The target was a predicted transcriptional regulator from Brachybacterium, possibly a single domain of it.

Target sequence: MSPAHPTHVRAADDDPDDDQLVAELTGLLAEVDGFAELAERMALLSDERRLRILFCLHAHPGVRSSDVARVIDAHESTTSHALALLRDAGWVRARRVGREVRYELADAFVHDLLHDLGSDHLPGVHHSHDRP

Starting binder sequence: SLTERVKEVFKELLDAALDRVREAFGKDPKEFAKALAIVVGIKELEKKVVEKLEERERRRRRS

The two are predicted to dock like this:
């Protein structure tokens, strides 16, 4: 007892709520600004070395770029450049502590994501010299 | 509501992308990096879409 409209007979299983959702989502996506900026920010994350830097900073917040370079086994100049790119994109924050610049993760979602992924095990990345 | 349904769509996309991240983690660094970027991108897009929904709601209240 629910024939609502002739428009509901065209395609089997068409749901007016689903059609409304598709229409609204289409309009919303057309109104979203900043896709180019989003793409640029994401491209920085889709790099193996830069991700190693982010994991390093997750495990060791507040370290210098030389410390990061040592942990990820990379040249200091390459590491410093990557940190600058990540900082300018908002993924990393630089803070001055005395005469030094120290780095940490700046994005809460990335922080939480890396935490969830490595919550058990990043023991080899830390300061410990406990060798098996 | 429309907002709830949109959030559900993003949650489903995010969960699927997270499965790819977890599968690649520790096994395939290139796939891991791509999958991670996709996860972050889905979250950023959700934020932009939800912001537009809230902006539309504010306009409705003013009119």
């Amino acid at each position: 007892m629910s024939p609502a409209h002739p428009t509901h007979v065209r395609a089997a299983d068409d749901d007016p709520d689903d059609d409304q959702l598709v229409a609204e989502l289409t309009g919303l996506l057309a109104e979203v600004d900043g896709f180019a900026e989003l793409a640029e920010r994401m491209a920085l994350l889709s790099d193996e070395r830069r991700l190693r830097i982010l994991f390093c900073l997750h495990a060791h917040p507040g370290v210098r770029s030389s410390d990061v370079a040592r942990v990820i086994d990379a040249h200091e100049s390459t590491t410093s450049h990557a940190l600058a790119l990540l900082r300018d994109a908002g993924w990393v924050r630089a803070r001055r502590v005395g005469r030094e610049v120290r780095y940490e993760l700046a994005d809460a979602f990335v922080h939480d994501l890396l935490h969830d992924l490595g919550s058990d095990h990043l023991p080899g990345v830390h300061h410990s010299h406990d060798r098996p | 509501s429309l907002t709830e349904r949109v959030k559900e769509v993003f949650k489903e996309l995010l969960d699927a992308a997270l499965d790819r991240v977890r599968e690649a983690f520790g096994k395939d660094p290139k796939e891991f990096a791509k999958a991670l970027a996709i996860v972050v991108g889905i979250k950023e897009l959700e934020k932009k879409v939800v912001e537009k929904l809230e902006e539309r709601e504010r306009r409705r209240r003013r009119s």

All structures and outcomes here were computed, so each change in binding is a prediction and not a measurement.

The first variant combined F25L+L36F. The binder's Phe25, in the loop between its two helices, had rested against target Phe55 and Leu117, and its Leu36, on the second helix, against target Leu51 and Leu113. The variant ranked far better and became the parent sequence. Leu25 only grazed target Leu117 and His121, whereas Phe36 kept the old contacts and added target Leu114 and Leu117. The ring probably filled this leucine-lined patch more completely, although the two mutations were not tested separately.

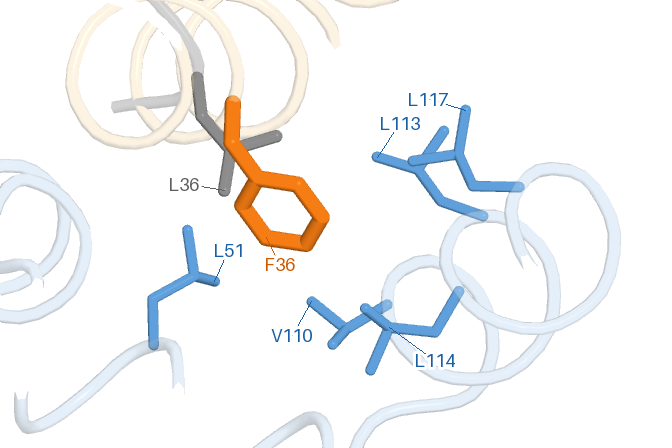
L36F beside target Leu51, Leu113, Leu114 and Leu117, with the old side chain gray, the new one orange and target residues blue. Throughout, dashed lines are the polar contacts of just the one model drawn; only those that persist from model to model count as bonds in the text.

E44T+K52N changed two charged residues on the second helix. Glu44 had touched target Leu38 and formed a salt bridge with Arg41, while lying near the like-charged Asp107. Lys52 had lain along target Leu28, Glu31 and Val32. This pair ranked worse. Thr44 kept only Leu38, Asn52 made little contact, and binder Lys48 lost its hydrogen bond to the backbone of target Asp33. Shorter, neutral side chains seemed to sacrifice both reach and charge pairing.

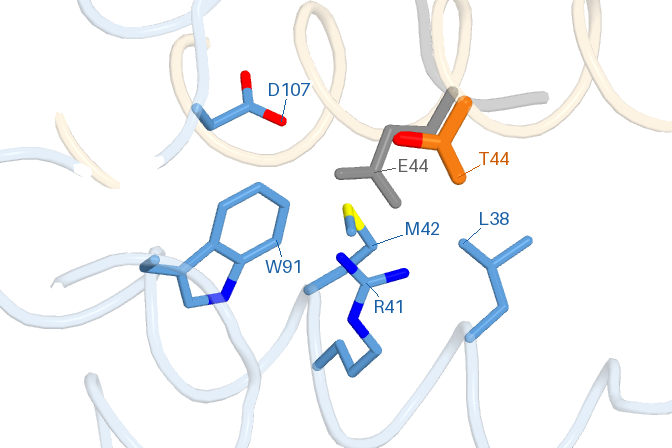
E44T with target Leu38, Arg41 and Asp107.

K43H replaced a second-helix lysine that leaned on target Phe109. It ranked better and was carried forward. His43 touched the same residue, and a salt bridge appeared between binder Arg22 and target Asp120. A flat imidazole may suit an aromatic neighbor better than a flexible, charged chain does.

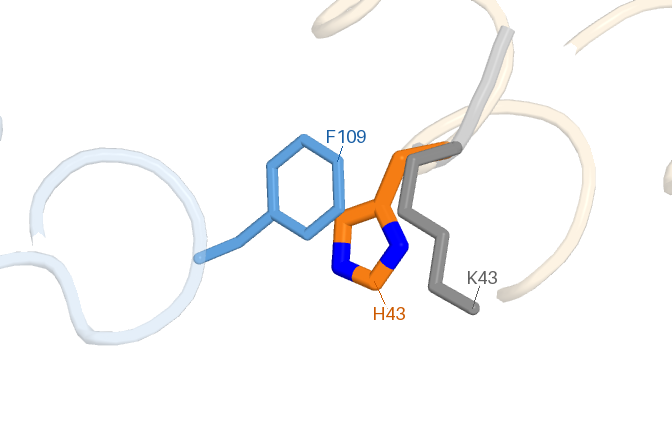
K43H next to target Phe109.

V21A shortened a first-helix residue that touched target Leu117. The ranking was about the same, and the parent sequence stayed. Ala21 had no lasting contact, suggesting that the valine had contributed little.

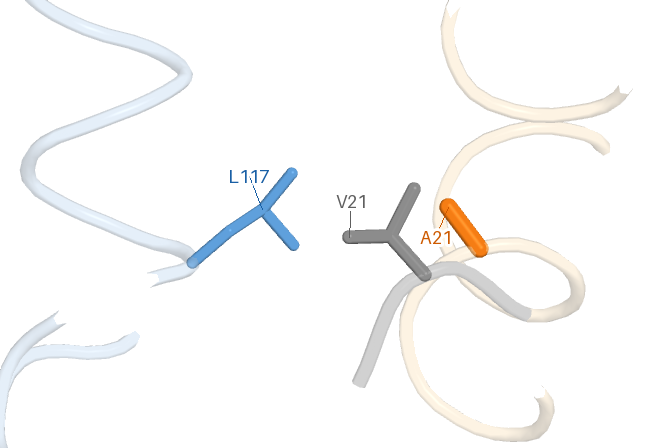
V21A near target Leu117.

In the loop, D28S altered an aspartate with no stable target partner. It ranked level with the parent sequence. Serine did not engage the target either, so the charge here appeared unimportant.

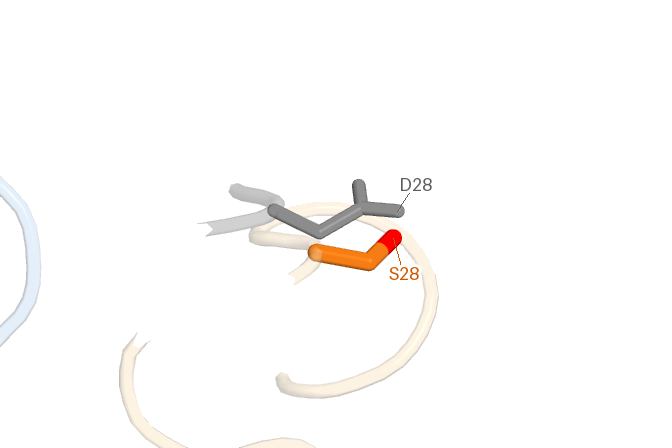
D28S, with no target residue close enough to show.

F32A removed a ring on the second helix that had nestled against target Leu51, Phe55 and Leu117. The ranking hardly moved, and Phe32 was retained. Ala32 just brushed Leu51, but binder Leu25 now met target Phe55 and Leu117, and binder Phe36 reached target Leu54. These neighbors may have compensated for the missing ring.

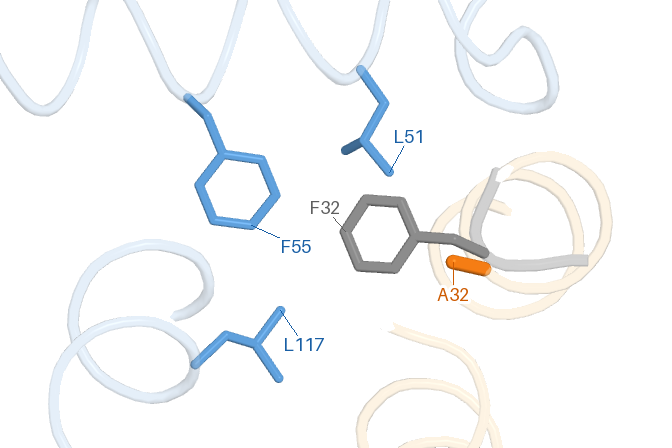
F32A among target Leu51, Phe55 and Leu117.

L18K put a charge on the first helix, where leucine had skimmed target Leu113. This variant ranked about the same and was set aside. Lys18 lightly touched target Phe109 and Leu113, and was probably peripheral enough to keep its charge in water.

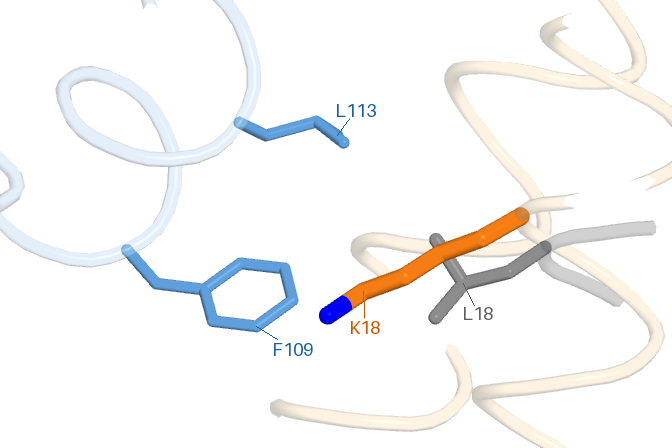
L18K near target Phe109 and Leu113.

A33L enlarged a second-helix alanine seated against target Ser46, Asp47 and Leu51. It ranked worse. Leu33 lost Ser46, binder Pro29 parted from target Glu48, and the hydrogen bond from binder Lys48 disappeared. The helix probably lay too close to this target loop to accommodate a leucine.

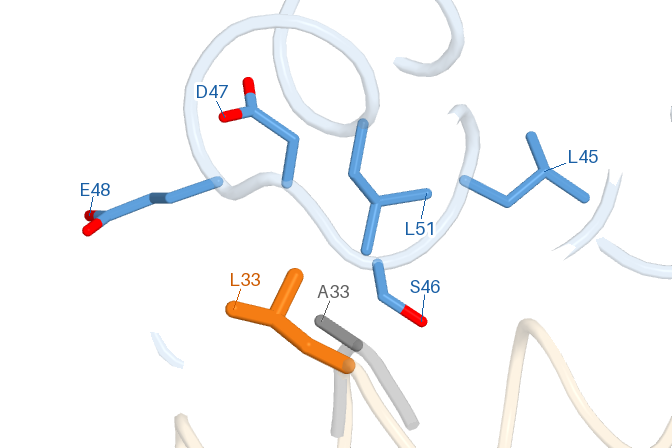
A33L beside target Ser46, Asp47, Glu48 and Leu51.

One turn along, A37K replaced an alanine that touched target Leu45 and Ser46. The result ranked worse than the parent sequence. Lys37 reached target Met42 and hydrogen-bonded to Ser46, but both it and binder Phe36 were out of contact with target Leu45. The new bond apparently could not make up for disturbing a close fit.

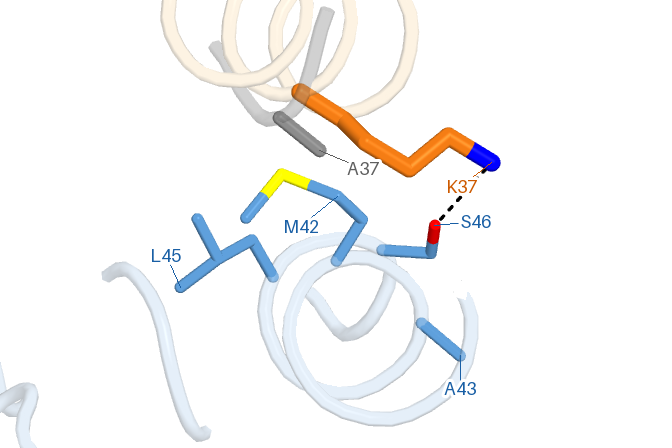
A37K with target Met42, Leu45 and Ser46.

T3V+E8G changed two first-helix residues that had no persistent contact with the target. The ranking was essentially unchanged, and neither mutation was kept. The new residues also stayed clear of the target, which likely explains the tolerance, even for helix-weakening glycine.

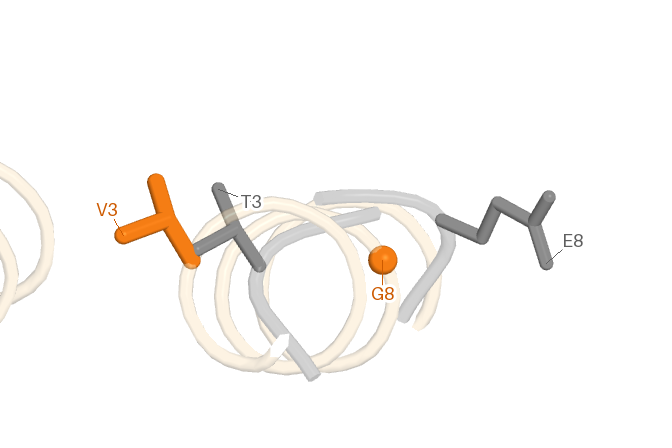
T3V+E8G, with no target residue within drawing range.

A24L+L53A paired a mutation at the end of the first helix, where Ala24 had no regular target contact, with one on the second, where Leu53 touched target Leu28. The variant ranked better and became the new parent sequence. Leu24 remained off the interface, and Ala53 still touched Leu28. Binder Leu2 now reached Leu28 too, binder Val6 met target Leu25, and binder Arg5 hydrogen-bonded to the backbone of target Asp17. A smaller residue at 53 may have let the first helix settle closer, but Leu24 could also have contributed.

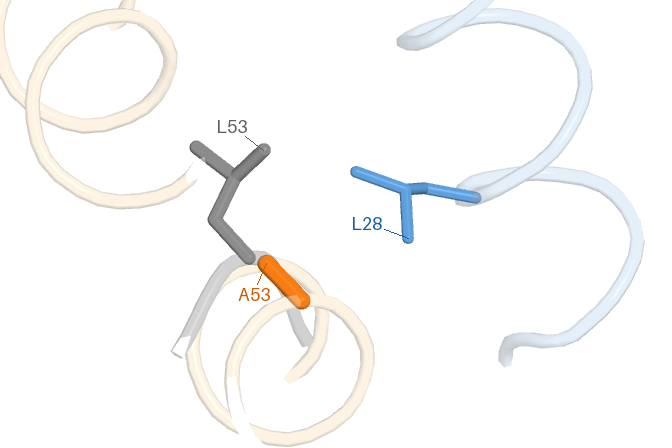
L53A against target Leu28.

F36L+I38L restored the original leucine in place of the ring that spanned target Leu51, Leu113, Leu114 and Leu117, and changed an isoleucine that grazed target Met42. It ranked worse. Leu36 held only Leu51 and Leu113, and binder Leu38 had no steady partner. This supported the value of a ring at 36, though I38L may have shared the blame.

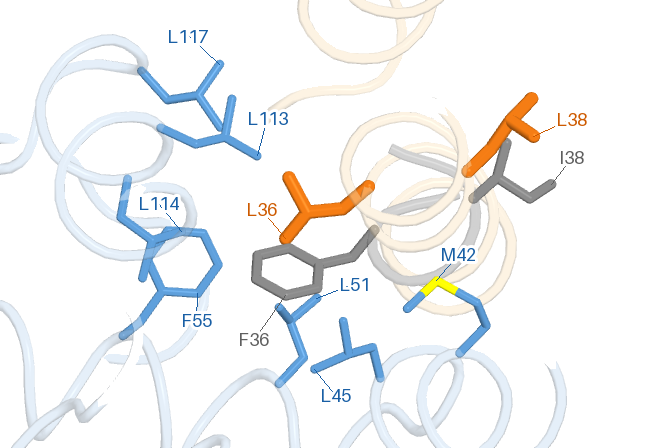
F36L+I38L with target Met42, Leu51, Leu113, Leu114 and Leu117.

G41F added a ring on the second helix, where glycine had come just within reach of target Leu38 and Met42. It ranked neither better nor worse, so the glycine stayed. Phe41 packed against both residues, but binder Ala33 lost target Leu51 and binder Ala37 lost Met42. The gains and losses may have canceled.

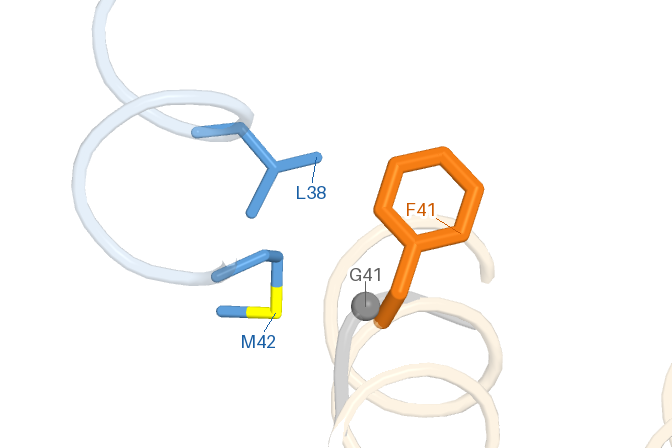
G41F beside target Leu38 and Met42.

A37S+E44D made two conservative mutations. Ala37 had sat against target Met42, Leu45 and Ser46, and Glu44 against target Leu38 and its salt-bridge partner Arg41. Together they ranked worse. Ser37 kept the same neighbors, and Asp44 kept the salt bridge but no longer packed along Arg41. Binder Arg5 and Val6 also lost contacts. A hydroxyl in a largely nonpolar niche, a shorter acid, or both could have been responsible.

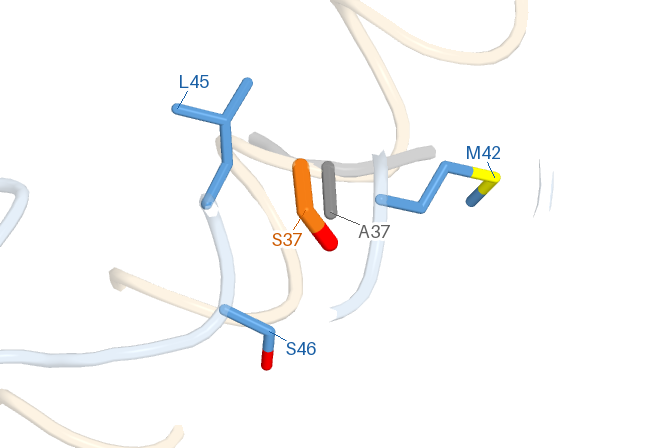
A37S with target Met42, Leu45 and Ser46.

V40T+A53L altered the second-helix valine lodged among target Leu45, Trp91 and Val110, and returned leucine to the position where alanine touched target Leu28. This variant ranked worse. Thr40 exchanged Val110 for target Phe109. Leu53 still touched Leu28, but the contacts that binder Leu2, Arg5 and Val6 had gained with A24L+L53A vanished. Crowding at 53 and a polar group in the hydrophobic pocket were both plausible causes.

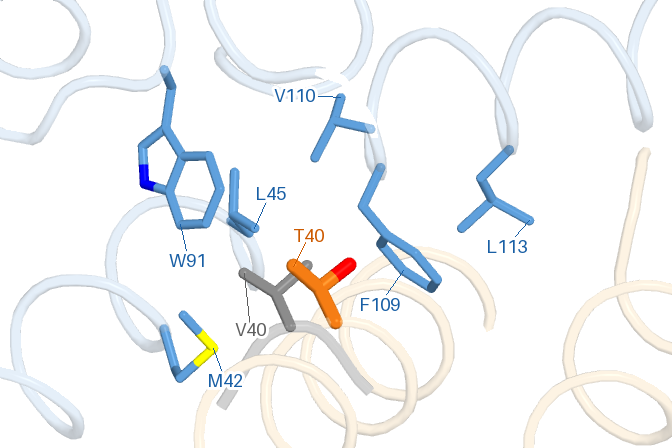
V40T among target Leu45, Trp91, Phe109 and Val110.

L18K+L25Y changed the binder's Leu18, which skimmed target Leu113, and its Leu25, which touched target Leu117. The pair ranked on a par with the parent sequence and was not adopted. Lys18 settled on target Phe109, and Tyr25 on target Phe55 and His121. These edge positions seemed able to trade partners at little cost.

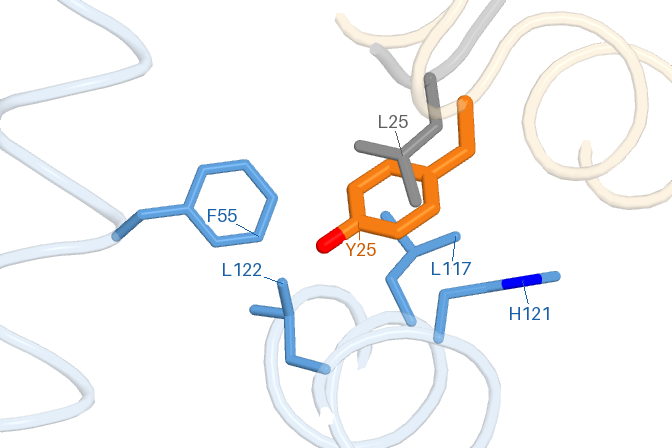
L25Y near target Phe55, Leu117 and His121.

F36M+V40L replaced two central residues: Phe36, which touched target Leu51, Leu113, Leu114 and Leu117, and Val40, which touched target Leu45, Trp91 and Val110. It ranked far worse. Met36 missed Leu114, while Leu40 added target Phe109. Binder Phe32 lost Leu117, and binder Val39 lost Leu113. Both new residues were hydrophobic, so shape was the likely problem, though their separate effects were unknown.

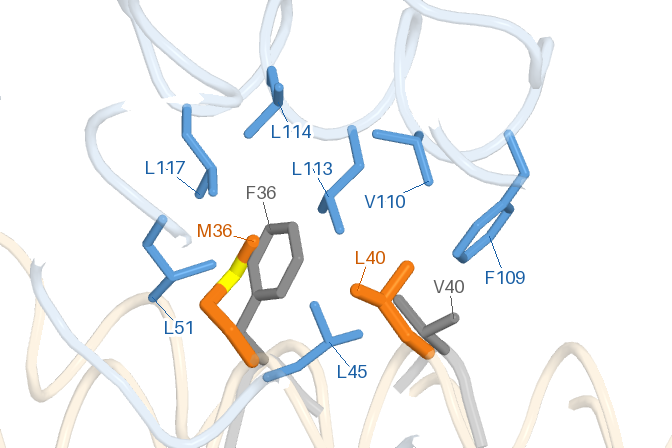
F36M+V40L with target Leu45, Leu51, Phe109, Val110 and Leu114.

A37L placed a branched side chain where alanine met target Met42, Leu45 and Ser46. On its own, this mutation ranked far worse. Leu37 touched only Met42, and binder Ala33 lost target Asp47. Taken with the lysine result, this suggested that the site had little room for anything beyond a methyl group.

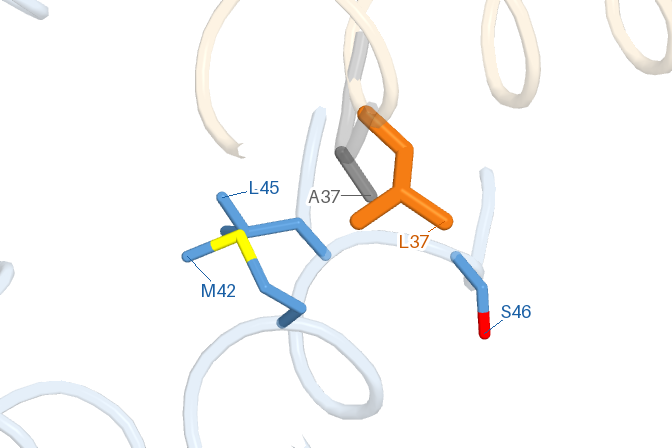
A37L beside target Met42, Leu45 and Ser46.

Near the binder's N-terminus, L2F enlarged a leucine lying on target Glu24 and Leu28. Its ranking matched that of the parent sequence, which was retained. Phe2 added target Leu21 and Leu25, but binder Arg5 lost its hydrogen bond and binder Val6 lost target Leu25. The ring may simply have taken over from its neighbors.

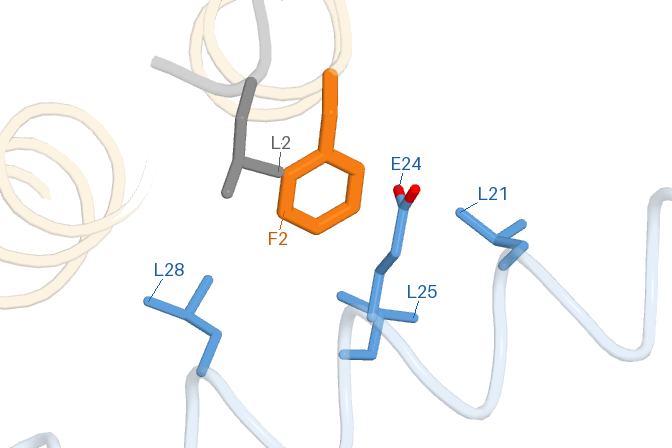
L2F with target Leu21, Glu24, Leu25 and Leu28.

The best design carried A24L+F25L+L36F+K43H+L53A. It ranked far better than the starting binder, and its interface was predicted with confidence.

Final binder sequence: SLTERVKEVFKELLDAALDRVRELLGKDPKEFAKAFAIVVGIHELEKKVVEKAEERERRRRRS

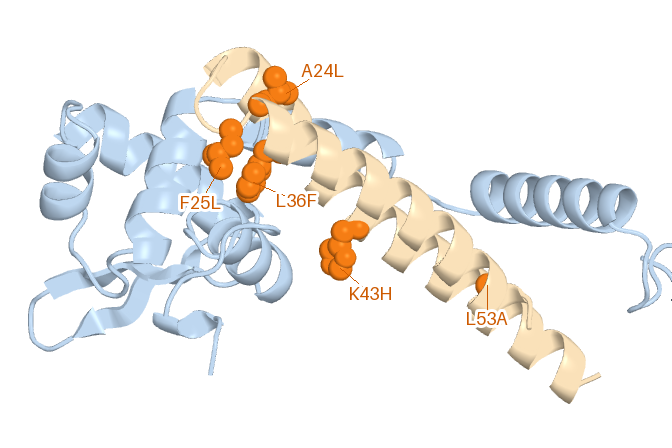
The final complex, with the target pale blue, the binder pale orange and the mutated side chains as orange spheres.

The predictions favored a binder whose second helix fitted closely along the target's hydrophobic surface. They preferred phenylalanine at binder position 36, against target Leu51, Leu113, Leu114 and Leu117, and valine at 40, against target Leu45, Trp91 and Val110, although both lessons came from paired mutations. Single mutations supported alanine at 33 and 37, beside target Ser46, and histidine over lysine at 43, on target Phe109. With less certainty, the predictions also favored a long acid at 44 for target Arg41, lysine at 52 near target Glu31, and alanine at 53 beside target Leu28.

Binder positions 2, 18, 21, 25, 28, 32 and 41 tolerated the mutations tried, and extra contacts there brought no predicted gain. The clearest thing to avoid was bulk at 33 or 37. Variants that gave up the ring at 36, shortened the side chain at 44, or put a hydroxyl at 37 or 40 also ranked worse.